The starting design was a 90-residue minibinder of four helices, modelled against the flagellar biogenesis protein FlgN from Geobacteraceae. It sat against a largely helical surface of the target. No binding was measured; every structure and outcome described here came from prediction.

Target sequence: MPDTQEKLIALLTQKQQLLERVIPYLEEERGCILESNLERLAEVTEKTSALLNELQELTRRCRGQVAQLAGELGMPEAKSLSPLVARLAEPQREALHGLQAALMQMGERFDQLLRGNGDLLSGALGTVNRSLEFFGRLLNRNATYGGAGRIIDGAARSRIVCREI

Starting design: SERLVRVPREILDGLQEMLELYENFDEDGEAAEERRAHFRRIVEENLEEGDEELDEELMRIAEEYEEEEDDEALMEALARALLGHFLRRR

Predicted starting complex, target first:
């Protein structure tokens, strides 16, 4: 049980440190989107991608350690850390309580950024797709005016839209 | 003329890759499906909305950059027009 608690503290500390690293990049991505700075956005996104993958794996490992601790405490149906921390002795209880509070606050900010950046990208994606339809019609109109019986119609633009989500 | 499709397709592909990072992040197993559905709805709203002001700006860009072979300038003009338009509507 002490090894499980120490492992959990180490994993949650790593998660806190990782969130401290990724949140500034998500904030920079938001700024790039708002300023239409696609070059810088692409650079930042490469770093964000690696950090998000690490965060997802680390979160999975944290969840596994919480489940293991729950089993060791005789609380296998516990679904969160809070009831487990209440059963622990100091100093581990205070350490985990501090990490939990920090992770809750940073997690909320992370969720806000993830949702907000996704909203911005989704809107931009829809607008860019519309521009492809517009330019596709423009090119088909030019081809049709010079055409000798071949018509390129909206079917091509339909295939572009089919990449929608 | 082929640039008018190729350049915005490059923008599209880049945006799609970035969006997939957010769609596929799944801390609790169910949030990703809700984000994907939510983002898809936003994409559809912006795809379906008619906007003569944007169409006029896109035509102006097409005419201005028709003979210029600077793909970077075209991309910058399109990014400014497309992202700016979307952001003004938000």
């Amino acid at each position: 049980m002490p090894d499980t608690q120490e492992k959990l503290i180490a994993l949650l500390t790593q998660k806190q440190q990782l969130l401290e690293r990724v949140i500034p990049y998500l904030e920079e991505e938001r700024g790039c989107i708002l300023e239409s700075n696609l070059e810088r956005l692409a650079e930042v996104t490469e770093k964000t991608s690696a950090l998000l993958n690490e965060l997802q794996e680390l979160t999975r490992r944290c969840r596994g350690q919480v489940a293991q601790l729950a089993g060791e405490l005789g609380m296998p149906e516990a679904k969160s850390l809070s009831p487990l921390v209440a059963r622990l002795a100091e100093p581990q209880r205070e350490a985990l309580h501090g990490l939990q509070a920090a992770l809750m606050q940073m997690g909320e900010r992370f969720d806000q950024l993830l949702r907000g950046n996704g909203d911005l990208l989704s809107g931009a994606l829809g607008t860019v797709n519309r521009s492809l339809e517009f330019f596709g019609r423009l090119l088909n109109r030019n081809a049709t005016y010079g055409g000798a019986g071949r018509i390129i119609d909206g079917a091509a633009r339909s295939r572009i839209v089919c990449r929608e989500i | 003329s082929e640039r008018l499709v190729r350049v915005p397709r490059e923008i599209l592909d880049g945006l799609q890759e970035m969006l997939e990072l957010y769609e596929n992040f799944d801390e609790d197993g169910e949030a990703a499906e809700e984000r994907r559905a939510h983002f898809r709805r936003i994409v559809e709203e912006n795809l379906e909305e008619g906007d003569e002001e944007l169409d006029e700006e896109l035509m102006r860009i097409a005419e201005e950059y028709e003979e210029e072979e600077d793909d970077e300038a075209l991309m910058e003009a399109l990014a400014r027009a497309l992202l700016g338009h979307f952001l003004r509507r938000r």

The binder's first helix ran along FlgN from L139 and F135 back past L125 to L121, and its Y22 and F25 reached the surface around the target's L52 and L114. The second helix followed FlgN from L114 to R130, the third met F134 and L138, and the fourth spanned from F135 to L34. Each mutant was compared with the best design so far, the reference, which was initially this one.

The first mutant was L19->K/F39->S/L58->F. L19 had rested on FlgN's G118 and L121, F39 on its R115, G118 and D119, and L58 on its S131, F134 and F135. It was predicted to bind far worse, and no reliable complex emerged. A new charge, a lost ring and added bulk had all arrived at packed sites, and any of them could have been responsible.

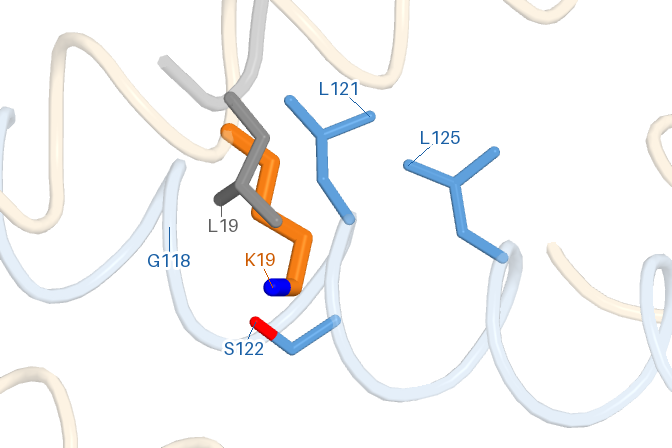
L19->K beside the target's G118, L121, S122 and L125, with the old side chain in gray, the new one in orange and target residues in blue. In every panel, a dashed line is a polar contact in that particular model; the text counts only contacts that most of the models share.

In Q16->E/L47->N/D55->F, the glutamine had touched the target's L125 and the leucine its N129 and R130, while the aspartate had formed a salt bridge with R130 and leaned on F134. The mutant underperformed badly in silico and could not be placed with confidence. Phenylalanine cannot pair with an arginine's charge as aspartate does, so the lost bridge was one plausible cause.

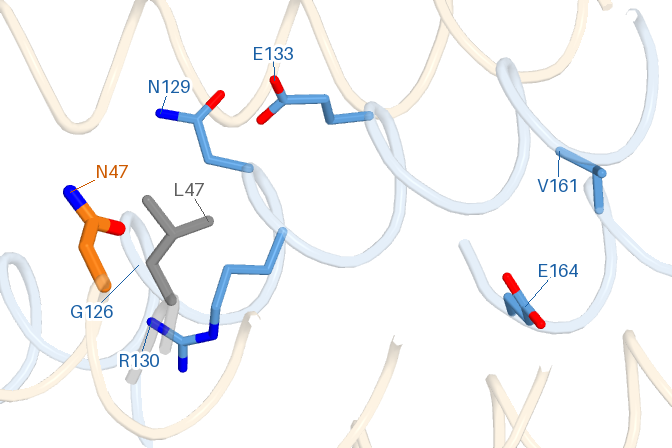
L47->N with the target's G126, N129, R130 and E133.

F39->I/L58->M exchanged one hydrophobic residue for another at the binder's contacts near FlgN's G118 and F134, respectively. Predicted binding was much weaker, with no dependable pose. Evidently hydrophobicity was not enough at one or both sites. A glycine leaves a flat patch on a helix, which may suit a ring better than a branched side chain.

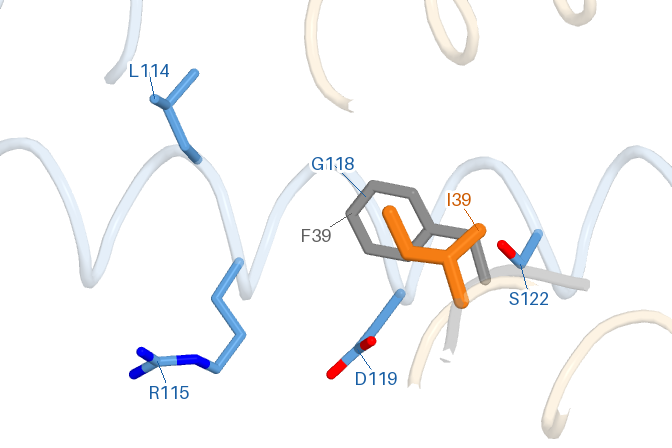
F39->I with the target's L114, R115, G118, D119 and S122.

Next came S1->F/L19->Y/D55->M. S1 had only grazed the target's L139, whereas L19 lay on G118 and L121 and D55 paired with R130. This mutant was predicted to bind far more weakly, and its placement was uncertain. Crowding by the tyrosine or loss of the charge pair seemed likelier causes than the change at the chain's tip.

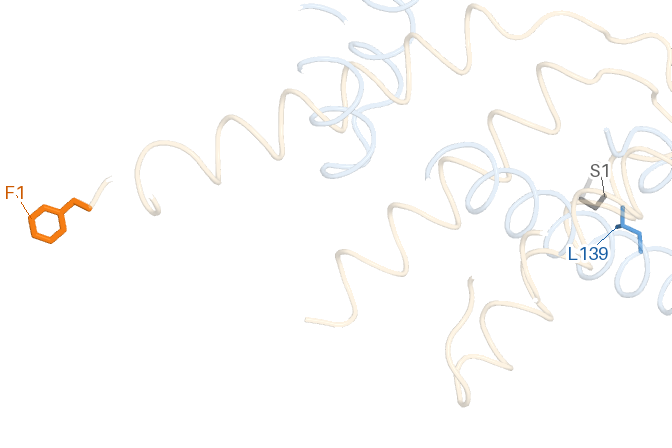
S1->F near the target's L139, with the mutant superposed on the reference pose.

V5->L/L19->M lengthened two side chains of the first helix, which had met FlgN at L139 and at G118 and L121. The prediction was for much worse binding. The binder shifted, so that L5 met the target's I160 and M19 added L125 to the old contacts, while the binder's L12, F39 and V43 lost touch with L132, D119 and L125, respectively. The extra length may have pushed the helix out of its seat.

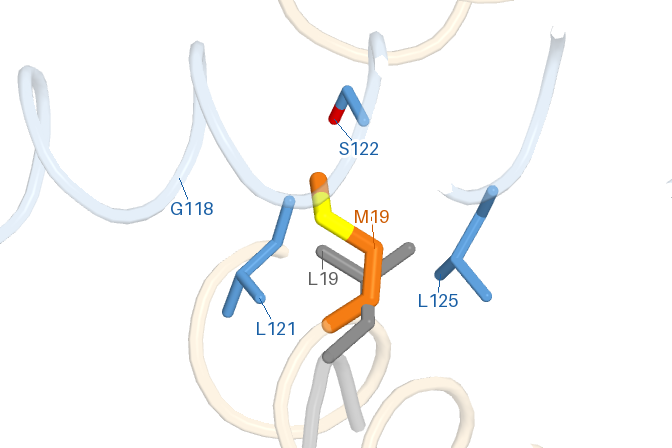
L19->M with the target's G118, L121, S122 and L125.

P8->R/D51->L replaced a proline lying on the target's L132 and F135 and a loop aspartate that just brushed R130. In silico it underperformed by a wide margin. R8 kept the proline's partners and hydrogen-bonded to FlgN's S131, and L51 settled against R130. However, the binder's Y22 lost its hydrogen bond to N117, and its E49 lost a backbone bond to R130. Contacts were gained elsewhere too, so the balance did not readily explain so large a drop.

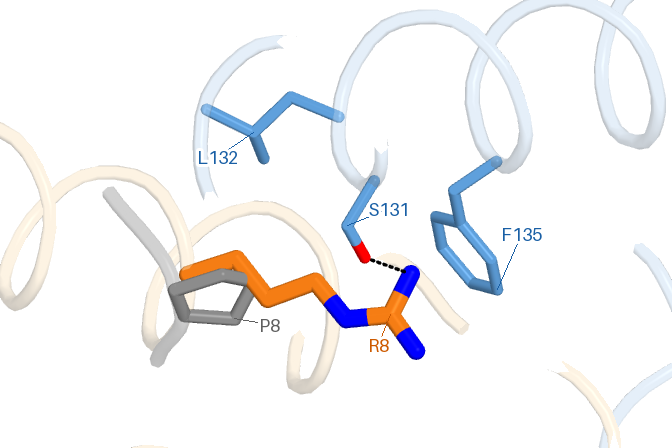
P8->R with the target's S131, L132 and F135.

In R35->F/L82->M, the arginine had lain against FlgN's L114, and the leucine against T127, V128 and S131. The pair was predicted to bind far worse and gave no trustworthy pose. Both replacements looked compatible with nonpolar packing, and there were no contacts to show what had gone wrong.

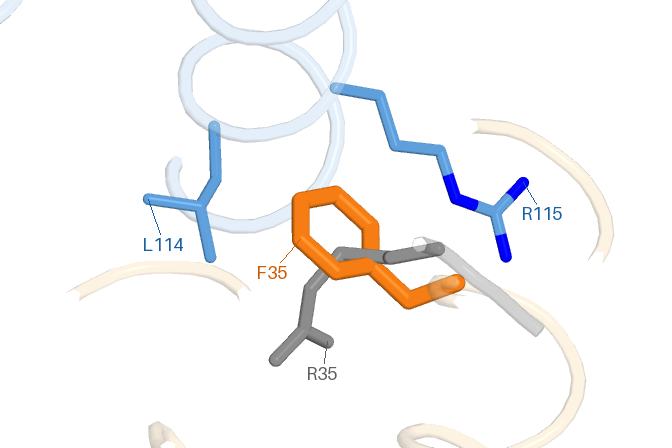
R35->F beside the target's L114 and R115.

L12->R/V43->Q put polar residues in place of a leucine touching the target's L125, V128, N129 and L132 and a valine touching S122 and L125. This mutant was predicted to bind more tightly and became the reference. R12 still lay on L125 and L132, and Q43 kept both of the valine's partners. Farther away, the binder's D26 gained a backbone hydrogen bond to FlgN's Q56, and its E27 bonded to T59. Arginine and glutamine can pack with their stems while leaving their tips in water, which may have suited these sites, though neither swap was tested alone.

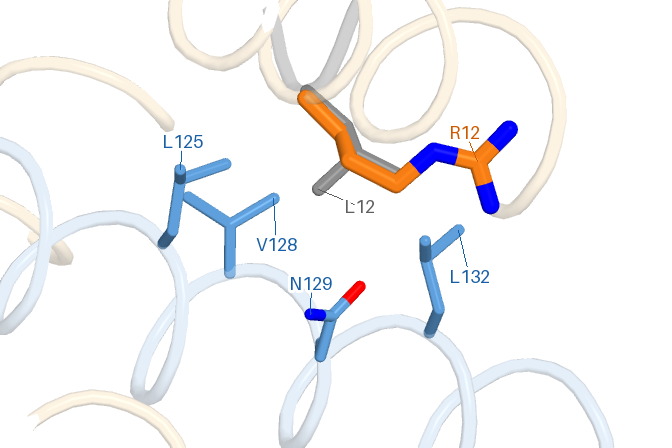
L12->R with the target's L125, V128, N129 and L132.

On that background, H38->Y/L82->V altered a histidine that touched FlgN's R115 and hydrogen-bonded to D119, along with the leucine over T127, V128 and S131. It underperformed the reference in silico. Y38 preserved the bond to D119, but V82 fell short of S131, and the binder's E27 lost a salt bridge to the target's K15. Since methionine at 82 had also been part of a loss, leucine's particular shape may have mattered.

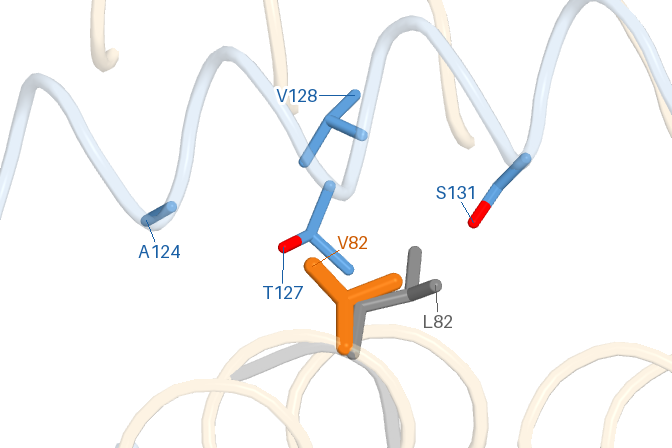
L82->V with the target's A124, T127, V128 and S131.

S1->F/L83->V involved the serine at the fringe of the target's L139 and a leucine resting on S36 and A124. Binding was predicted to be weaker. F1 did reach FlgN's L139 and N142, but V83 made only glancing contact with I33, S36 and A124. New packing at a mobile terminus probably could not repay looser packing along the fourth helix.

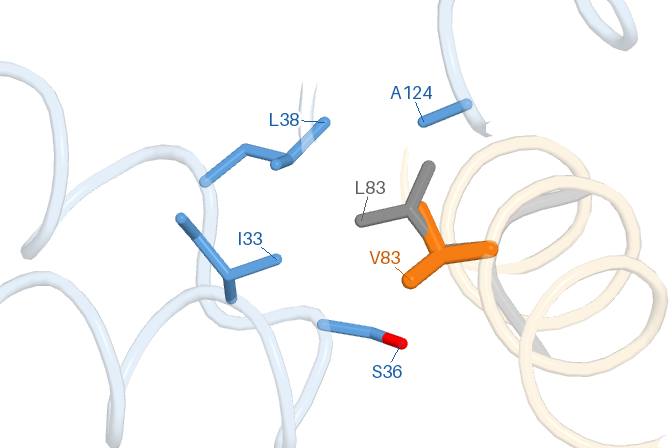
L83->V with the target's I33, S36, L38 and A124.

In I11->A/L21->I/R80->T, the original residues had touched FlgN's L38, S49 and, faintly, S36, in that order. The mutant was predicted to bind worse. I21 stayed on S49, but neither A11 nor T80 held a lasting contact, and the binder's L19 and L83 came away from L121 and A124. Despite some new packing elsewhere, trimming the isoleucine to alanine may have left a gap.

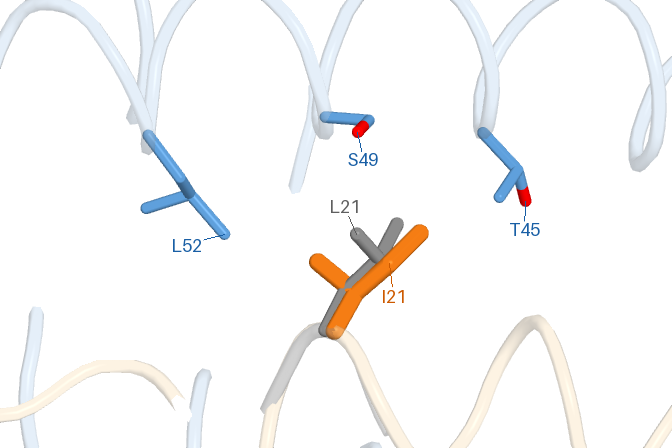
L21->I with the target's T45, S49 and L52.

L4->Q/E56->D changed a leucine on the target's F135 and a glutamate with no consistent partner on FlgN. The reference was predicted to bind better than this mutant. Q4 remained on F135 and D56 stayed clear, while the binder's E27 lost its links to K15 and T59, and its E72 came near the like-charged E39 of the target. An amide was plausibly a poorer neighbor for the phenyl ring than leucine had been.

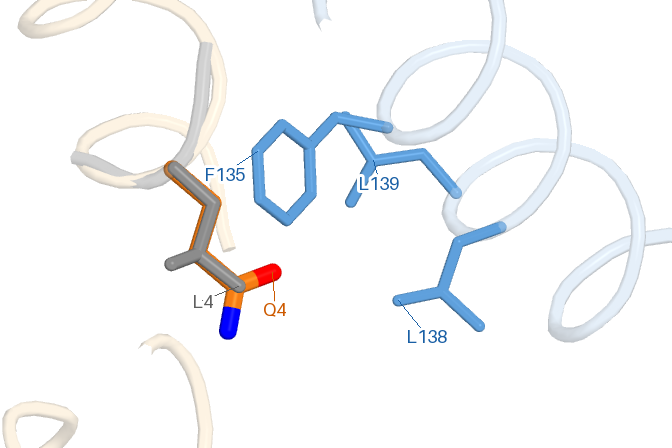
L4->Q with the target's F135, L138 and L139.

D55->W/E63->M/E66->L removed three acids, of which only D55 had engaged FlgN steadily, at R130 and F134. Predicted binding fell sharply. None of the new side chains found a stable contact, the binder moved, and its I11, L19 and Y22 lost their interactions with L38, L121 and N117, respectively. The missing salt bridge was again a natural suspect.

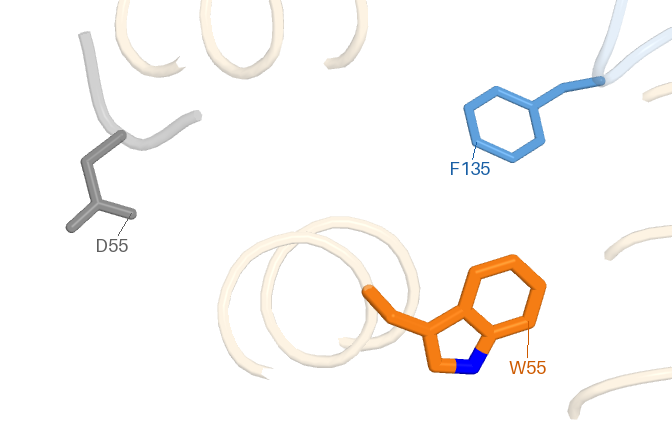
D55->W near the target's F135, with the reference binder superposed on the mutant's pose.

D51->E/R90->M concerned two loop residues, the aspartate at the edge of the target's R130 and a terminal arginine that touched L120 and lay near the like-charged R30. The mutant was predicted to bind about as well as the reference, which was retained. E51 still only skimmed R130, and M90 kept the L120 contact. Removing the repulsion brought no evident gain, perhaps because water already screened charges at the chain's end.

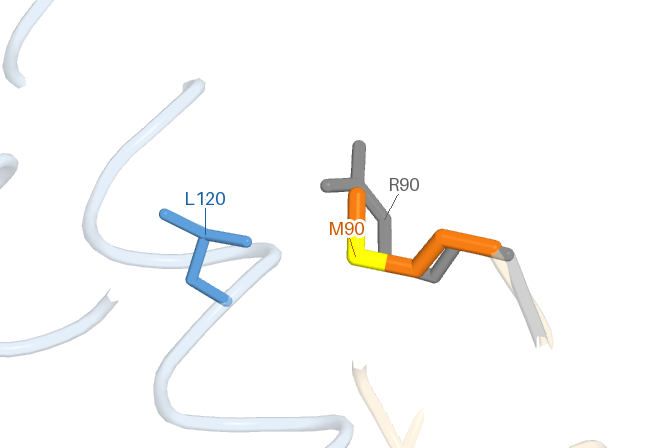
R90->M beside the target's L120.

R12->L/L19->K/D55->N restored the original leucine where arginine had touched FlgN's L125 and L132. It also changed L19, then on G118, L121 and L125, and the aspartate bridging to R130. It was predicted to bind much more weakly. L12 recovered its old contacts, K19 left G118 and L121 for S122 and L125, and N55 kept F134 but lost the salt bridge. Asparagine is nearly the same shape as aspartate, which suggested that charge mattered at 55, although the other swaps could have contributed.

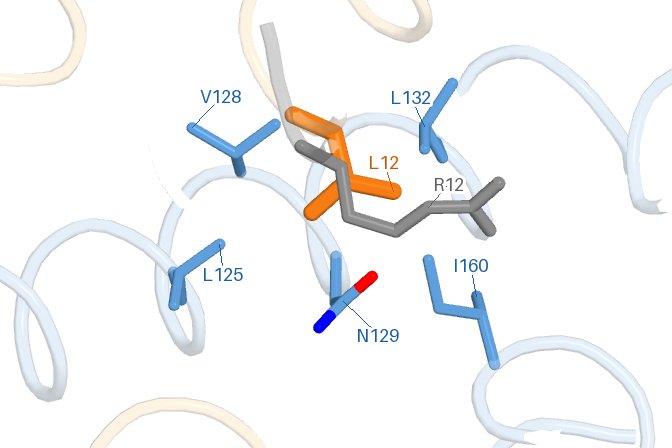
R12->L with the target's L125, V128, N129, L132 and I160.

In M18->K/N46->F/F86->M, the methionine had lain on the target's L41, A42 and T45, the asparagine on G123 and G126, and the phenylalanine on L120 and G123. This mutant outperformed the reference in silico and replaced it. K18 formed a salt bridge with FlgN's E29 and hydrogen-bonded to T48, S49 and both the side chain and backbone of T45. F46 covered the same glycines, and M86 added A124 to the old contacts. An acid surrounded by hydroxyls is a good home for lysine, and bare glycines should welcome a ring, but the credit could not be divided among the swaps.

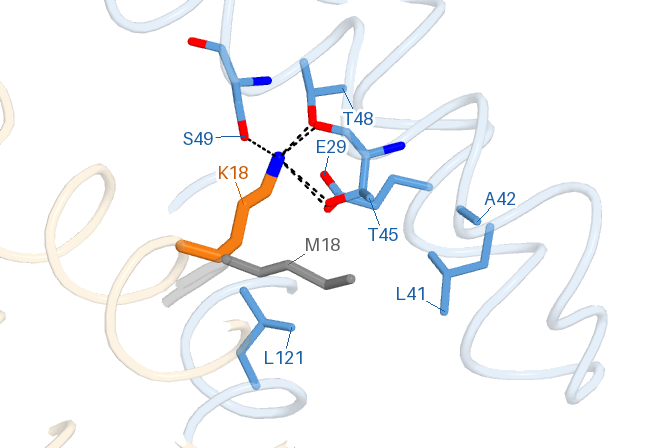
M18->K with the target's E29, L41, A42, T45, T48, S49 and L121.

F39->Y/L47->E then revisited the ring over FlgN's R115, G118 and D119 and the leucine on N129 and R130. Predicted binding was essentially unchanged, and the reference stood. Y39 stayed on G118 and hydrogen-bonded to the backbone of the target's L114, though several nearby contacts slipped. E47 touched G126 and N129 without bridging to R130. Set against the mutants carrying serine or isoleucine at 39, this suggested that the ring was the useful feature.

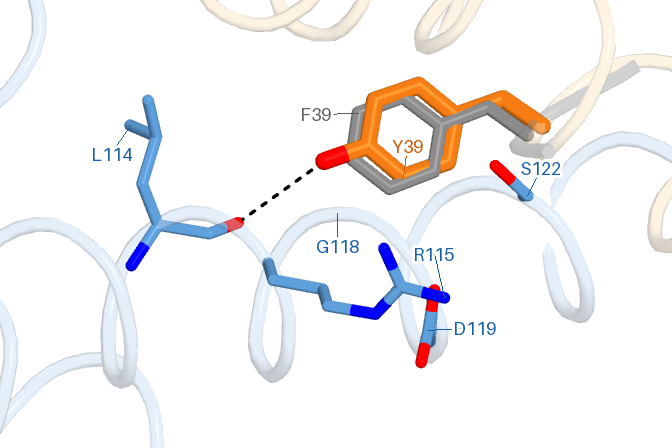
F39->Y with the target's L114, R115, G118, D119 and S122.

L21->F/Q43->V/E67->Y enlarged the leucine on the target's S49, reverted the glutamine on S122 and L125, and replaced a glutamate that made no regular contact. The mutant was predicted to bind worse. F21 moved over to FlgN's N53, V43 kept the same partners, Y67 remained unengaged, and the binder's R35 left L114. The ring may have fitted poorly, or the glutamine may have helped in a way the contacts did not reveal.

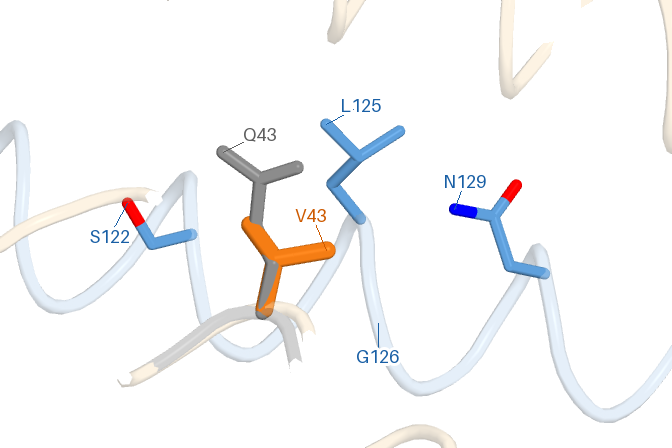
Q43->V with the target's S122, L125, G126 and N129.

The best design was therefore the one carrying L12->R/M18->K/V43->Q/N46->F/F86->M. It was predicted to bind far better than the starting design, with a confidently modelled interface.

Final design: SERLVRVPREIRDGLQEKLELYENFDEDGEAAEERRAHFRRIQEEFLEEGDEELDEELMRIAEEYEEEEDDEALMEALARALLGHMLRRR

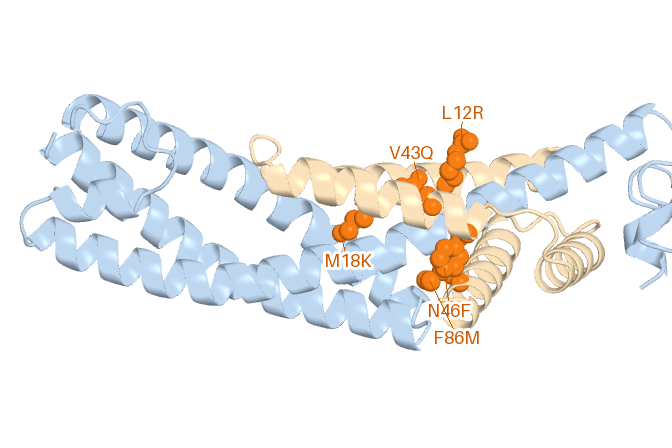
The final complex, with the target in pale blue, the binder in pale orange and the side chains that differ from the start as orange spheres.

Since the swaps always came in groups, the lessons for single positions are inferences. The predictions favored close, nonpolar coverage of FlgN from L114 to L138. That meant an aromatic ring at binder position 39 and leucine at 19 over the target's G118, phenylalanine at 46 over G123 and G126, methionine at 86 near L120 and A124, and leucines at 4, 58, 82 and 83. The binder's Y22 and F25 stayed against L114 throughout the improvements, but were never varied. Among polar residues, the predictions favored aspartate at 55 facing FlgN's R130, lysine at 18 amid its E29, T45, T48 and S49, and long side chains at 12 and 43 beside L125. They disfavored mutants that replaced L19 or D55, removed the ring at 39, or shortened the side chains at 11, 82 or 83, and they showed no benefit from adding hydrophobic residues at the binder's ends or away from the interface.